# Side-chain edits in a nanobody against a *Solimonas* biotin carboxyl carrier protein

The starting design is a nanobody (VHH) of 122 residues, modelled against the biotin carboxyl carrier protein subunit of acetyl-CoA carboxylase from *Solimonas*.

Target sequence, possibly a single domain of the subunit: MSARHVRAPATGTVWQLAAELDAPLAAGSVVLYVESMKMEIPATMPQAGRVTAWLVRVGDAVEEGQPLAELG

Starting design: QVQLQESGGGSVQPGGSLTLSCAASGYTDDDYIVGWFRQAPGKENEGVAAIFVKFGVATYADSVKGRFTISRDNAKDTVYLRMNSLKPEDTAIYYCASDEDSPAFSGEYEYWGQGTQVTVSS

Predicted complex (target, then binder):
């Protein structure tokens, strides 16, 4: 069953968005970065697909496991 | 087994307010999404607002932004849709739905309530 969201890999702050809406992405492609303890941690595609909506923006605080984007 | 029960529907005049409730039972944790959908006569079902219960992350349809607020109680058993500045166009049957990982406004939610009528008319 395909995941329908990209989720935060760590608690931190959204640092940079790295994908464009509706662009096809391979599994493992970086969708955005979360800054945690001054490190940029990539949140990646769990399978091939596309980002269809953002649930966060740069500067938002996020928790590990929190949905960050919807997938299609 | 998951069950959803809506309440709080009724009739109000334009500009009025109502709060809908969706009581969820049967989940073993709080890592799921609850969405409110509505269907007006002769129209397609549409997503209104959704919340990830565990994280409190909310999404709204453009037509209700700034007027509706989705929230959950401290026990995370009940989700609320506070509807302010109601318009005749908001008249519909409102359904709550829940799923573990559905996109906010997809019709693919696994569990659905029975619906509650909201009527906005002068």
């Amino acid at each position: 069953m395909s995941a329908r969201h990209v989720r935060a890999p760590a608690t931190g702050t959204v640092w940079q968005l790295a994908a464009e809406l509706d662009a096809p992405l391979a599994a493992g492609s970086v969708v955005l970065y979360v800054e945690s303890m001054k490190m940029e941690i990539p949140a990646t595609m769990p399978q091939a697909g596309r980002v269809t909506a953002w649930l966060v923006r740069v500067g938002d605080a996020v928790e590990e496991g929190q949905p960050l984007a919807e997938l299609g | 087994q998951v069950q959803l029960q809506e309440s709080g529907g009724g009739s109000v005049q334009p500009g009025g307010s109502l709060t809908l409730s969706c009581a969820a039972s049967g989940y073993t944790d709080d890592d799921y999404i609850v969405g409110w959908f509505r269907q007006a006569p002769g129209k397609e079902n549409e997503g209104v607002a959704a919340i990830f219960v565990k994280f409190g992350v909310a999404t709204y349809a453009d037509s209700v932004k700034g007027r509706f607020t989705i929230s959950r109680d401290n026990a995370k058993d009940t989700v609320y849709l506070r509807m302010n500045s109601l318009k005749p166009e908001d008249t519909a049957i409102y359904y709550c739905a829940s799923d573990e990982d559905s996109p906010a406004f997809s019709g693919e939610y696994e569990y659905w309530g029975q619906g509650t009528q909201v009527t906005v008319s002068s």

All structures and binding effects described here are computed, and only experiment could confirm them. Residues are numbered sequentially along each chain, without an antibody numbering scheme.

The nanobody sits against the target's strands and neighbouring loop residues, using all three complementarity-determining regions (CDRs). In CDR1, Asp31 forms a salt bridge with the target's Arg7. In CDR2, Phe52 rests against the target's His5 and Pro67, Phe55 covers Glu63, Gly65, Gln66 and Pro67, and Val57 meets Gln66. In CDR3, Asp101 engages the target's Arg4, His5 and Arg7, while Pro103 lies against Arg4 and Glu70. The binder's Ala104 makes a backbone hydrogen bond to that same Glu70, and its Glu108 pairs with Arg4.

Each mutant is made from, and compared with, the best design so far, called the working design.

## Asparagine in place of Asp31, tryptophan in place of Phe55

On this prediction, asparagine in place of Asp31 with tryptophan in place of Phe55 would make binding much weaker. The mutant cannot be placed reliably on the target. Asparagine lacks the charge that paired with the target's Arg7, and tryptophan may be too bulky for the surface from Glu63 to Pro67. Either edit could be responsible, and neither is kept.

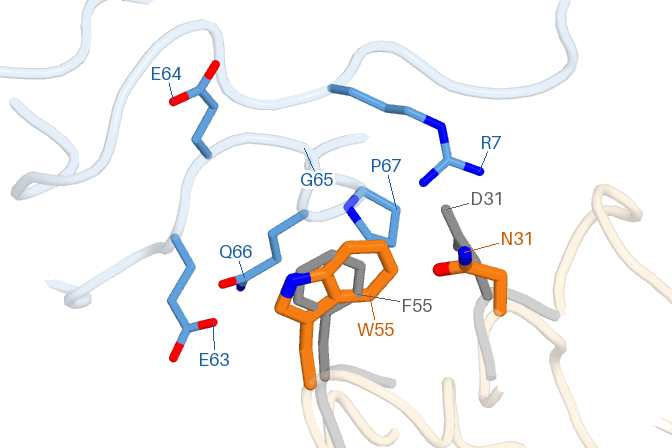
Asn31 and Trp55 are shown with target Arg7 and Glu63 to Pro67, with old side chains in gray, new ones in orange and target residues in blue. Here and below, any dashes link polar atoms that lie close in one sampled model; the text goes by what most predictions agree on, which may be fewer bonds.

## Tyrosine in place of Phe52, alanine in place of Ser102

Predicted binding with tyrosine in place of Phe52 and alanine in place of Ser102 worsens. Tyrosine retains the packing against the target's His5 and Pro67, reaches Leu55, and adds hydrogen bonds to His5 and Glu70. Binder residue 102, in CDR3, only grazes His5 before and after. These contacts do not explain the loss, although a partly buried hydroxyl may cost more in shed water than its bonds repay. Both edits are dropped.

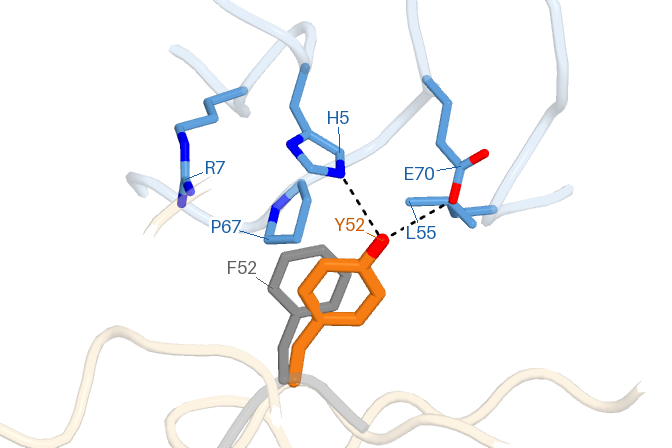
Tyrosine in place of Phe52 is shown with target His5, Arg7, Leu55, Pro67 and Glu70.

## Leucine in place of Phe52 and Phe55

Leucine in place of both Phe52 and Phe55 greatly weakens modelled binding to the target. No dependable arrangement of the complex emerges. Leucine is hydrophobic too, but it lacks the flat rings that flanked the target's Pro67, so shape probably matters on this patch. The two edits cannot be judged separately, and both phenylalanines stay.

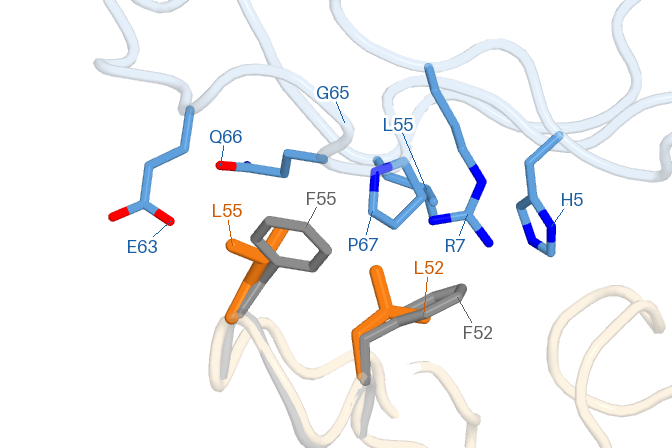
Leu52 and Leu55 of the binder, laid onto the working design's pose, appear with target residues including His5, Gln66 and Pro67.

## Asparagine in place of Phe52

Asparagine in place of Phe52 gives what is probably a far worse binder, according to the model. The ring's packing against the target's His5 and Pro67 gives way to an uncertain placement of the whole nanobody. Because this edit stands alone, it implicates position 52 directly: a small polar amide seems a poor substitute for a nonpolar ring. Phe52 is retained.

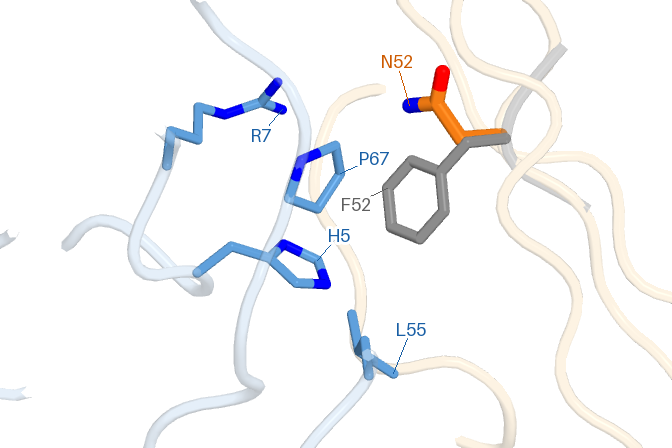
Asparagine in place of Phe52 is shown with target His5, Arg7, Leu55 and Pro67.

## Serine in place of Thr59

The modelled complex suggests that serine in place of Thr59 tightens binding relative to the working design. The edit removes a methyl group from CDR2 and preserves the hydroxyl. Both residues merely brush the target's Leu55, so the contacts offer no explanation for the gain. Ser59 is carried forward.

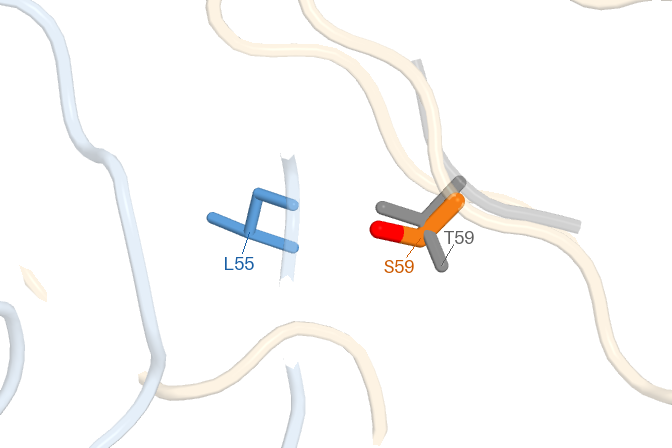
Serine in place of Thr59 is shown beside target Leu55.

## Valine in place of Asp101

Against the working design, valine in place of Asp101 is predicted to bind much more weakly. The aspartate lies against the target's Arg4 and hydrogen-bonds to its backbone, bonds to His5 through both side chain and backbone, and forms a salt bridge with Arg7. Valine has neither charge nor side-chain acceptors to offer this basic segment, which probably explains why the mutant finds no settled position. The edit is discarded.

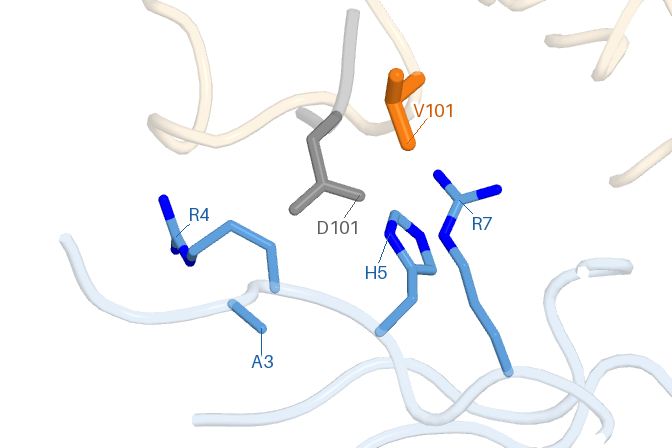
Valine in place of Asp101, laid onto the working design's pose, appears with target Ala3, Arg4, His5 and Arg7.

## Lysine in place of Asp31 and Ser102

On this prediction, lysine in place of both Asp31 and Ser102 would make binding far weaker. The binding mode becomes unclear. One edit reverses the charge that paired with the target's Arg7, and the other puts a long, positive side chain where serine skimmed His5. Repulsion from the target's arginines is plausible, though neither lysine is tested alone. The working design is unchanged.

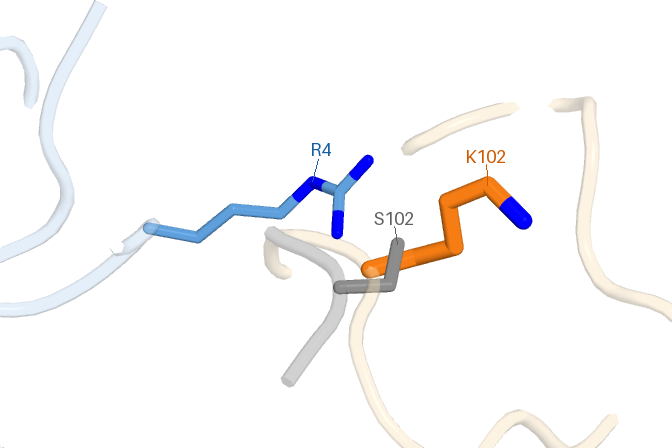
Lysine in place of Ser102 is shown with target Arg4.

## Arginine in place of Glu100

Computed binding with arginine in place of Glu100 improves. This CDR3 position has only marginal contact with the target's Arg7, whichever residue it holds. Simple charge pairing would favor glutamate, and the contacts do not account for the result. Evidently, being near an arginine is not enough for the model to prefer an acid. Arg100 joins Ser59 in the working design.

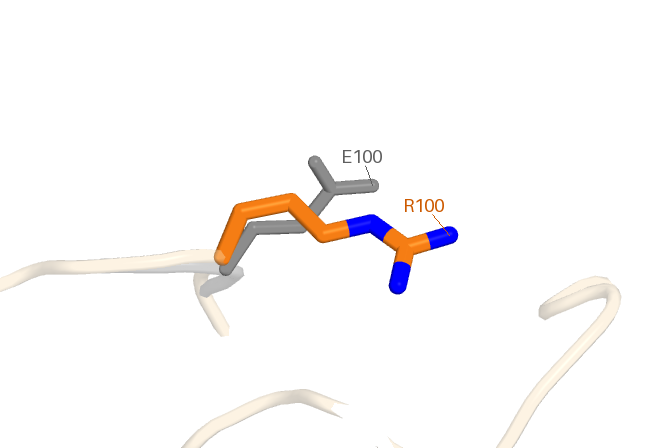
Arginine in place of Glu100 is shown with no target residue close enough to be drawn.

## Proline in place of Ala104

Proline in place of Ala104 sharply weakens predicted binding to the target. Alanine hydrogen-bonds through its backbone to the target's Glu70, whereas the mutant has no trustworthy docked structure. Proline lacks an amide hydrogen and restricts backbone angles, so it may remove that bond or distort CDR3. Ala104 stays.

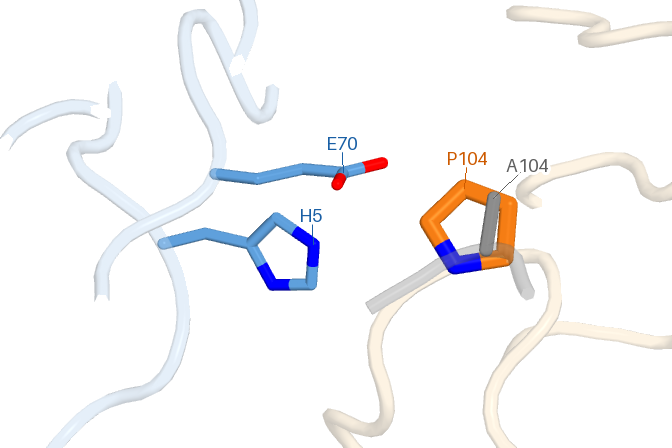
Proline in place of Ala104 is shown with target His5 and Glu70.

## Glutamate in place of Arg100, proline in place of Ala104

Glutamate in place of Arg100, together with proline in place of Ala104, is expected to give a much worse binder. The complex is again poorly defined. Restoring the original acid near the target's Arg7 therefore does not rescue the proline, whose likely disruption of the bond to Glu70 would suffice to explain the loss. Neither edit is adopted.

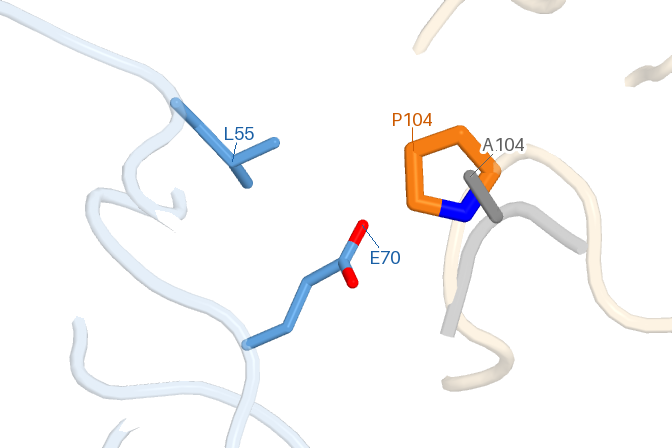
Proline in place of Ala104 is shown with target Leu55 and Glu70.

## Alanine in place of Asp101

The modelled complex suggests that alanine in place of Asp101 loosens binding greatly compared with the working design. As with valine, the nanobody cannot be positioned with any certainty. Alanine is too small for crowding to be a likely cause, so the common factor appears to be loss of the carboxylate that engages the target's Arg4, His5 and Arg7. Asp101 remains.

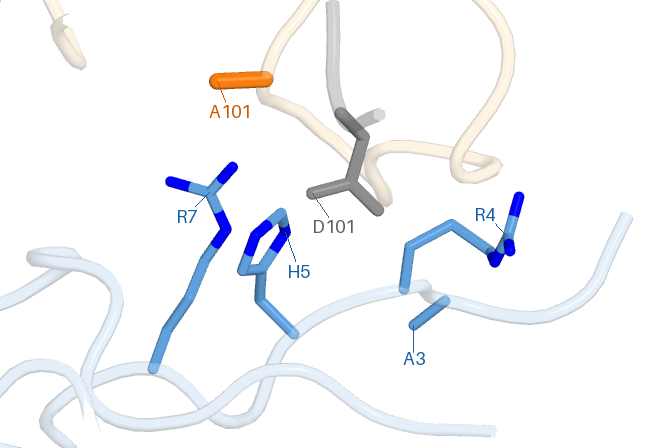
Alanine in place of Asp101, laid onto the working design's pose, appears with target Ala3, Arg4, His5 and Arg7.

## Asparagine in place of Asp31

Relative to the working design, asparagine in place of Asp31 is computed to bind more weakly. The salt bridge with the target's Arg7 dwindles to a glancing contact. Since the two side chains are similar in shape, the charge is probably what counts. The loss is milder than when Trp55 accompanied this edit, hinting at a cost from tryptophan, although the working design has since changed. Asp31 is kept.

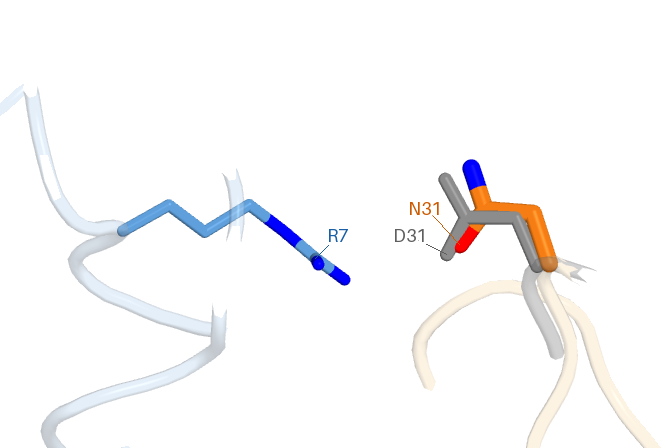
Asparagine in place of Asp31 is shown with target Arg7.

## Tyrosine in place of Phe52

On this prediction, tyrosine in place of Phe52 would make binding much weaker. Introduced alone into the design carrying Ser59 and Arg100, it yields no reliable complex, so the hydrogen bonds seen earlier cannot be counted on. Both tyrosine mutants fare worse than their parents, suggesting that the site by the target's His5 and Pro67 prefers a ring without a hydroxyl. The edit is set aside.

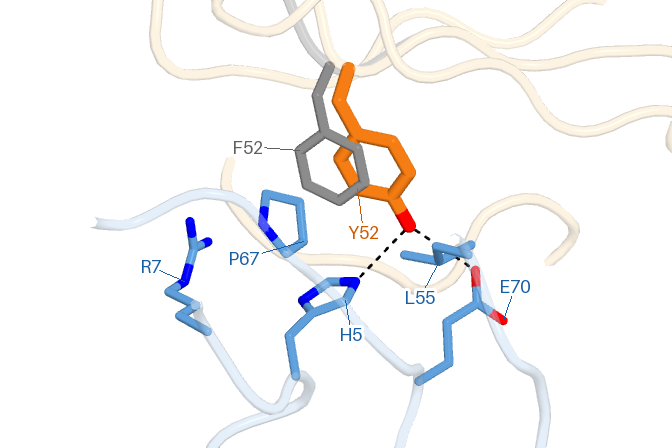
Tyrosine in place of Phe52 is shown among target His5, Arg7, Leu55, Pro67 and Glu70.

## Threonine in place of Ala58, alanine in place of Ser102

Modelled binding with threonine in place of Ala58 and alanine in place of Ser102 improves. Position 58, in CDR2, has no lasting contact with the target in either form, and position 102 still only grazes the target's His5. The contacts leave the gain unexplained, and neither edit can be credited alone. Both enter the working design.

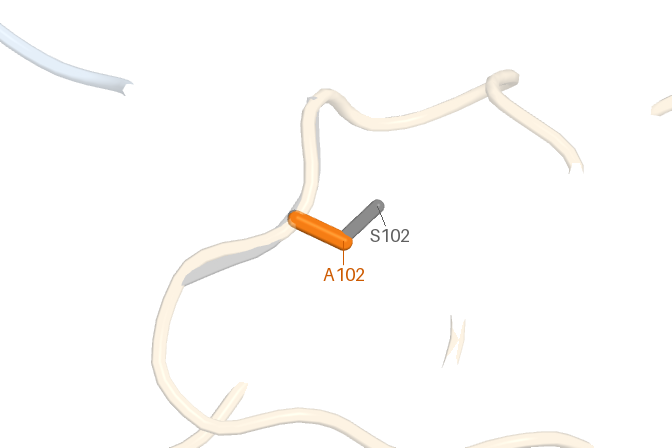
Alanine in place of Ser102 is shown with no target residue near enough to be drawn.

## Arginine in place of Asp31

Arginine in place of Asp31 weakens computed binding to the target. The salt bridge with the target's Arg7 disappears, and the new side chain finds no stable partner on the target. Together with the asparagine and lysine mutants, this points to a preference for negative charge at this position. The aspartate stays.

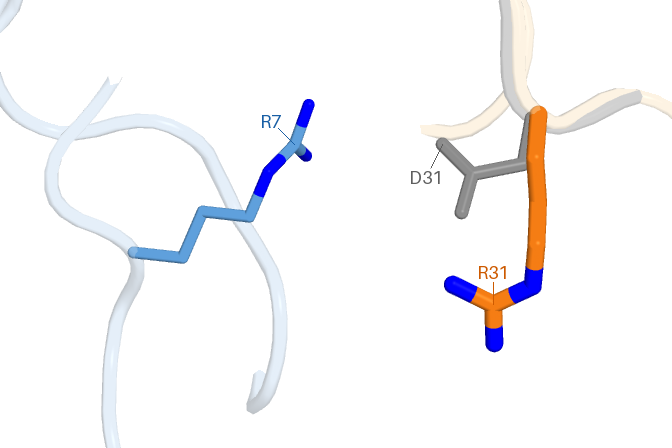
Arginine in place of Asp31 is shown with target Arg7.

## Arginine in place of Pro103, tyrosine in place of Ala104

Arginine in place of Pro103 with tyrosine in place of Ala104 is predicted to make a far poorer binder. Arg103 preserves the packing against the target's Arg4 and Glu70 and hydrogen-bonds to the backbone of Leu71. Tyr104 keeps the backbone bond to Glu70 and reaches the target's Leu55, while the binder's Arg100 gains a backbone hydrogen bond to Arg7.

However, Arg103 also brings a positive charge close to the target's Arg4. That repulsion, or the loss of proline's rigidity, may outweigh the added contacts, though tyrosine could also contribute. Both edits are rejected.

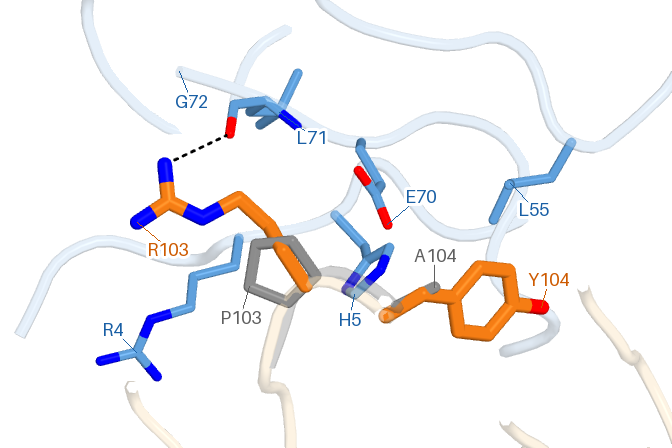
Arg103 and Tyr104 are shown with target residues including Arg4, Leu55, Glu70 and Leu71.

## Glycine in place of Phe52, proline in place of Ala102

The model suggests that glycine in place of Phe52 with proline in place of Ala102 loosens binding severely relative to the working design. No convincing complex forms. Glycine removes the ring that met the target's His5 and Pro67, and proline may strain CDR3 next to Asp101. Their separate effects are unknown, and neither is kept.

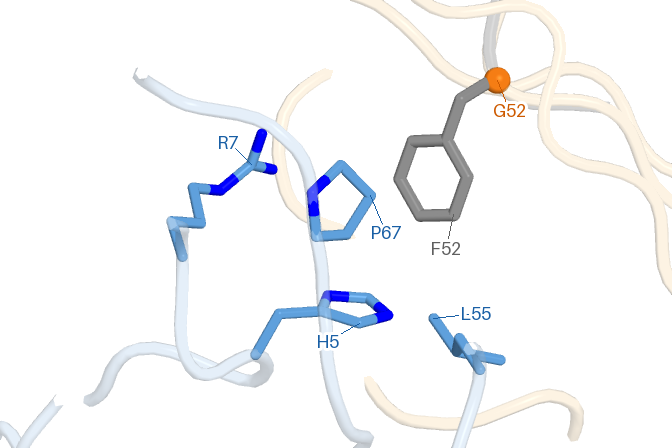
Glycine in place of Phe52, laid onto the working design's pose, appears with target His5, Arg7, Leu55 and Pro67.

## The resulting design

The best design overall carries Thr58, Ser59, Arg100 and Ala102, and it is predicted to bind far better than the starting nanobody. Its interface is modelled with confidence and preserves the original contacts, with the binder's Val57 now also resting on the target's Leu55.

Final design: QVQLQESGGGSVQPGGSLTLSCAASGYTDDDYIVGWFRQAPGKENEGVAAIFVKFGVTSYADSVKGRFTISRDNAKDTVYLRMNSLKPEDTAIYYCASDRDAPAFSGEYEYWGQGTQVTVSS

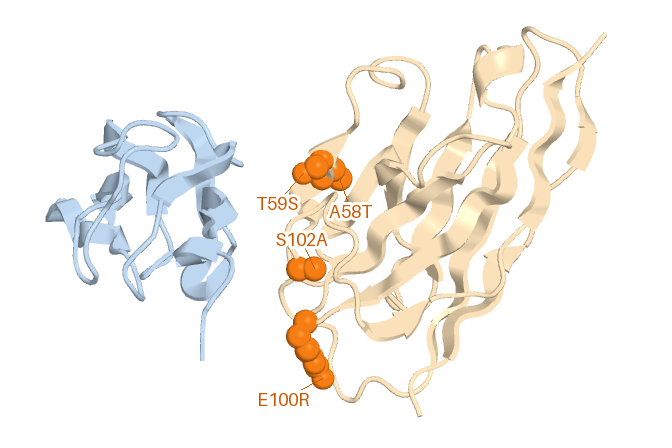
The whole final complex is shown with the target in pale blue, the binder in pale orange and the side chains that differ from the start as orange spheres.

## What the target wants from a binder

The predictions favor acidic side chains facing the target's basic N-terminal segment: above all Asp101 against Arg4, His5 and Arg7, supported by Asp31 against Arg7. The binder's Glu108 supplies another salt bridge to Arg4, although it is never varied.

Around the target's Pro67, they favor phenylalanine at binder position 52 and, less certainly, at position 55, which is never edited alone. Beside the target's Glu70, they favor retaining Pro103 and a residue such as Ala104 whose backbone is free to hydrogen-bond.

The predictions argue against removing or reversing the charge at 31, placing uncharged side chains at 101, making Phe52 smaller or more polar, and putting proline at 104. Positive residues crowded against the target's Arg4 are also suspect. The predicted gains all come from edits at positions 58, 59, 100 and 102, which have little or no target contact, so the favored approach is to preserve the acidic and aromatic core and vary its margins.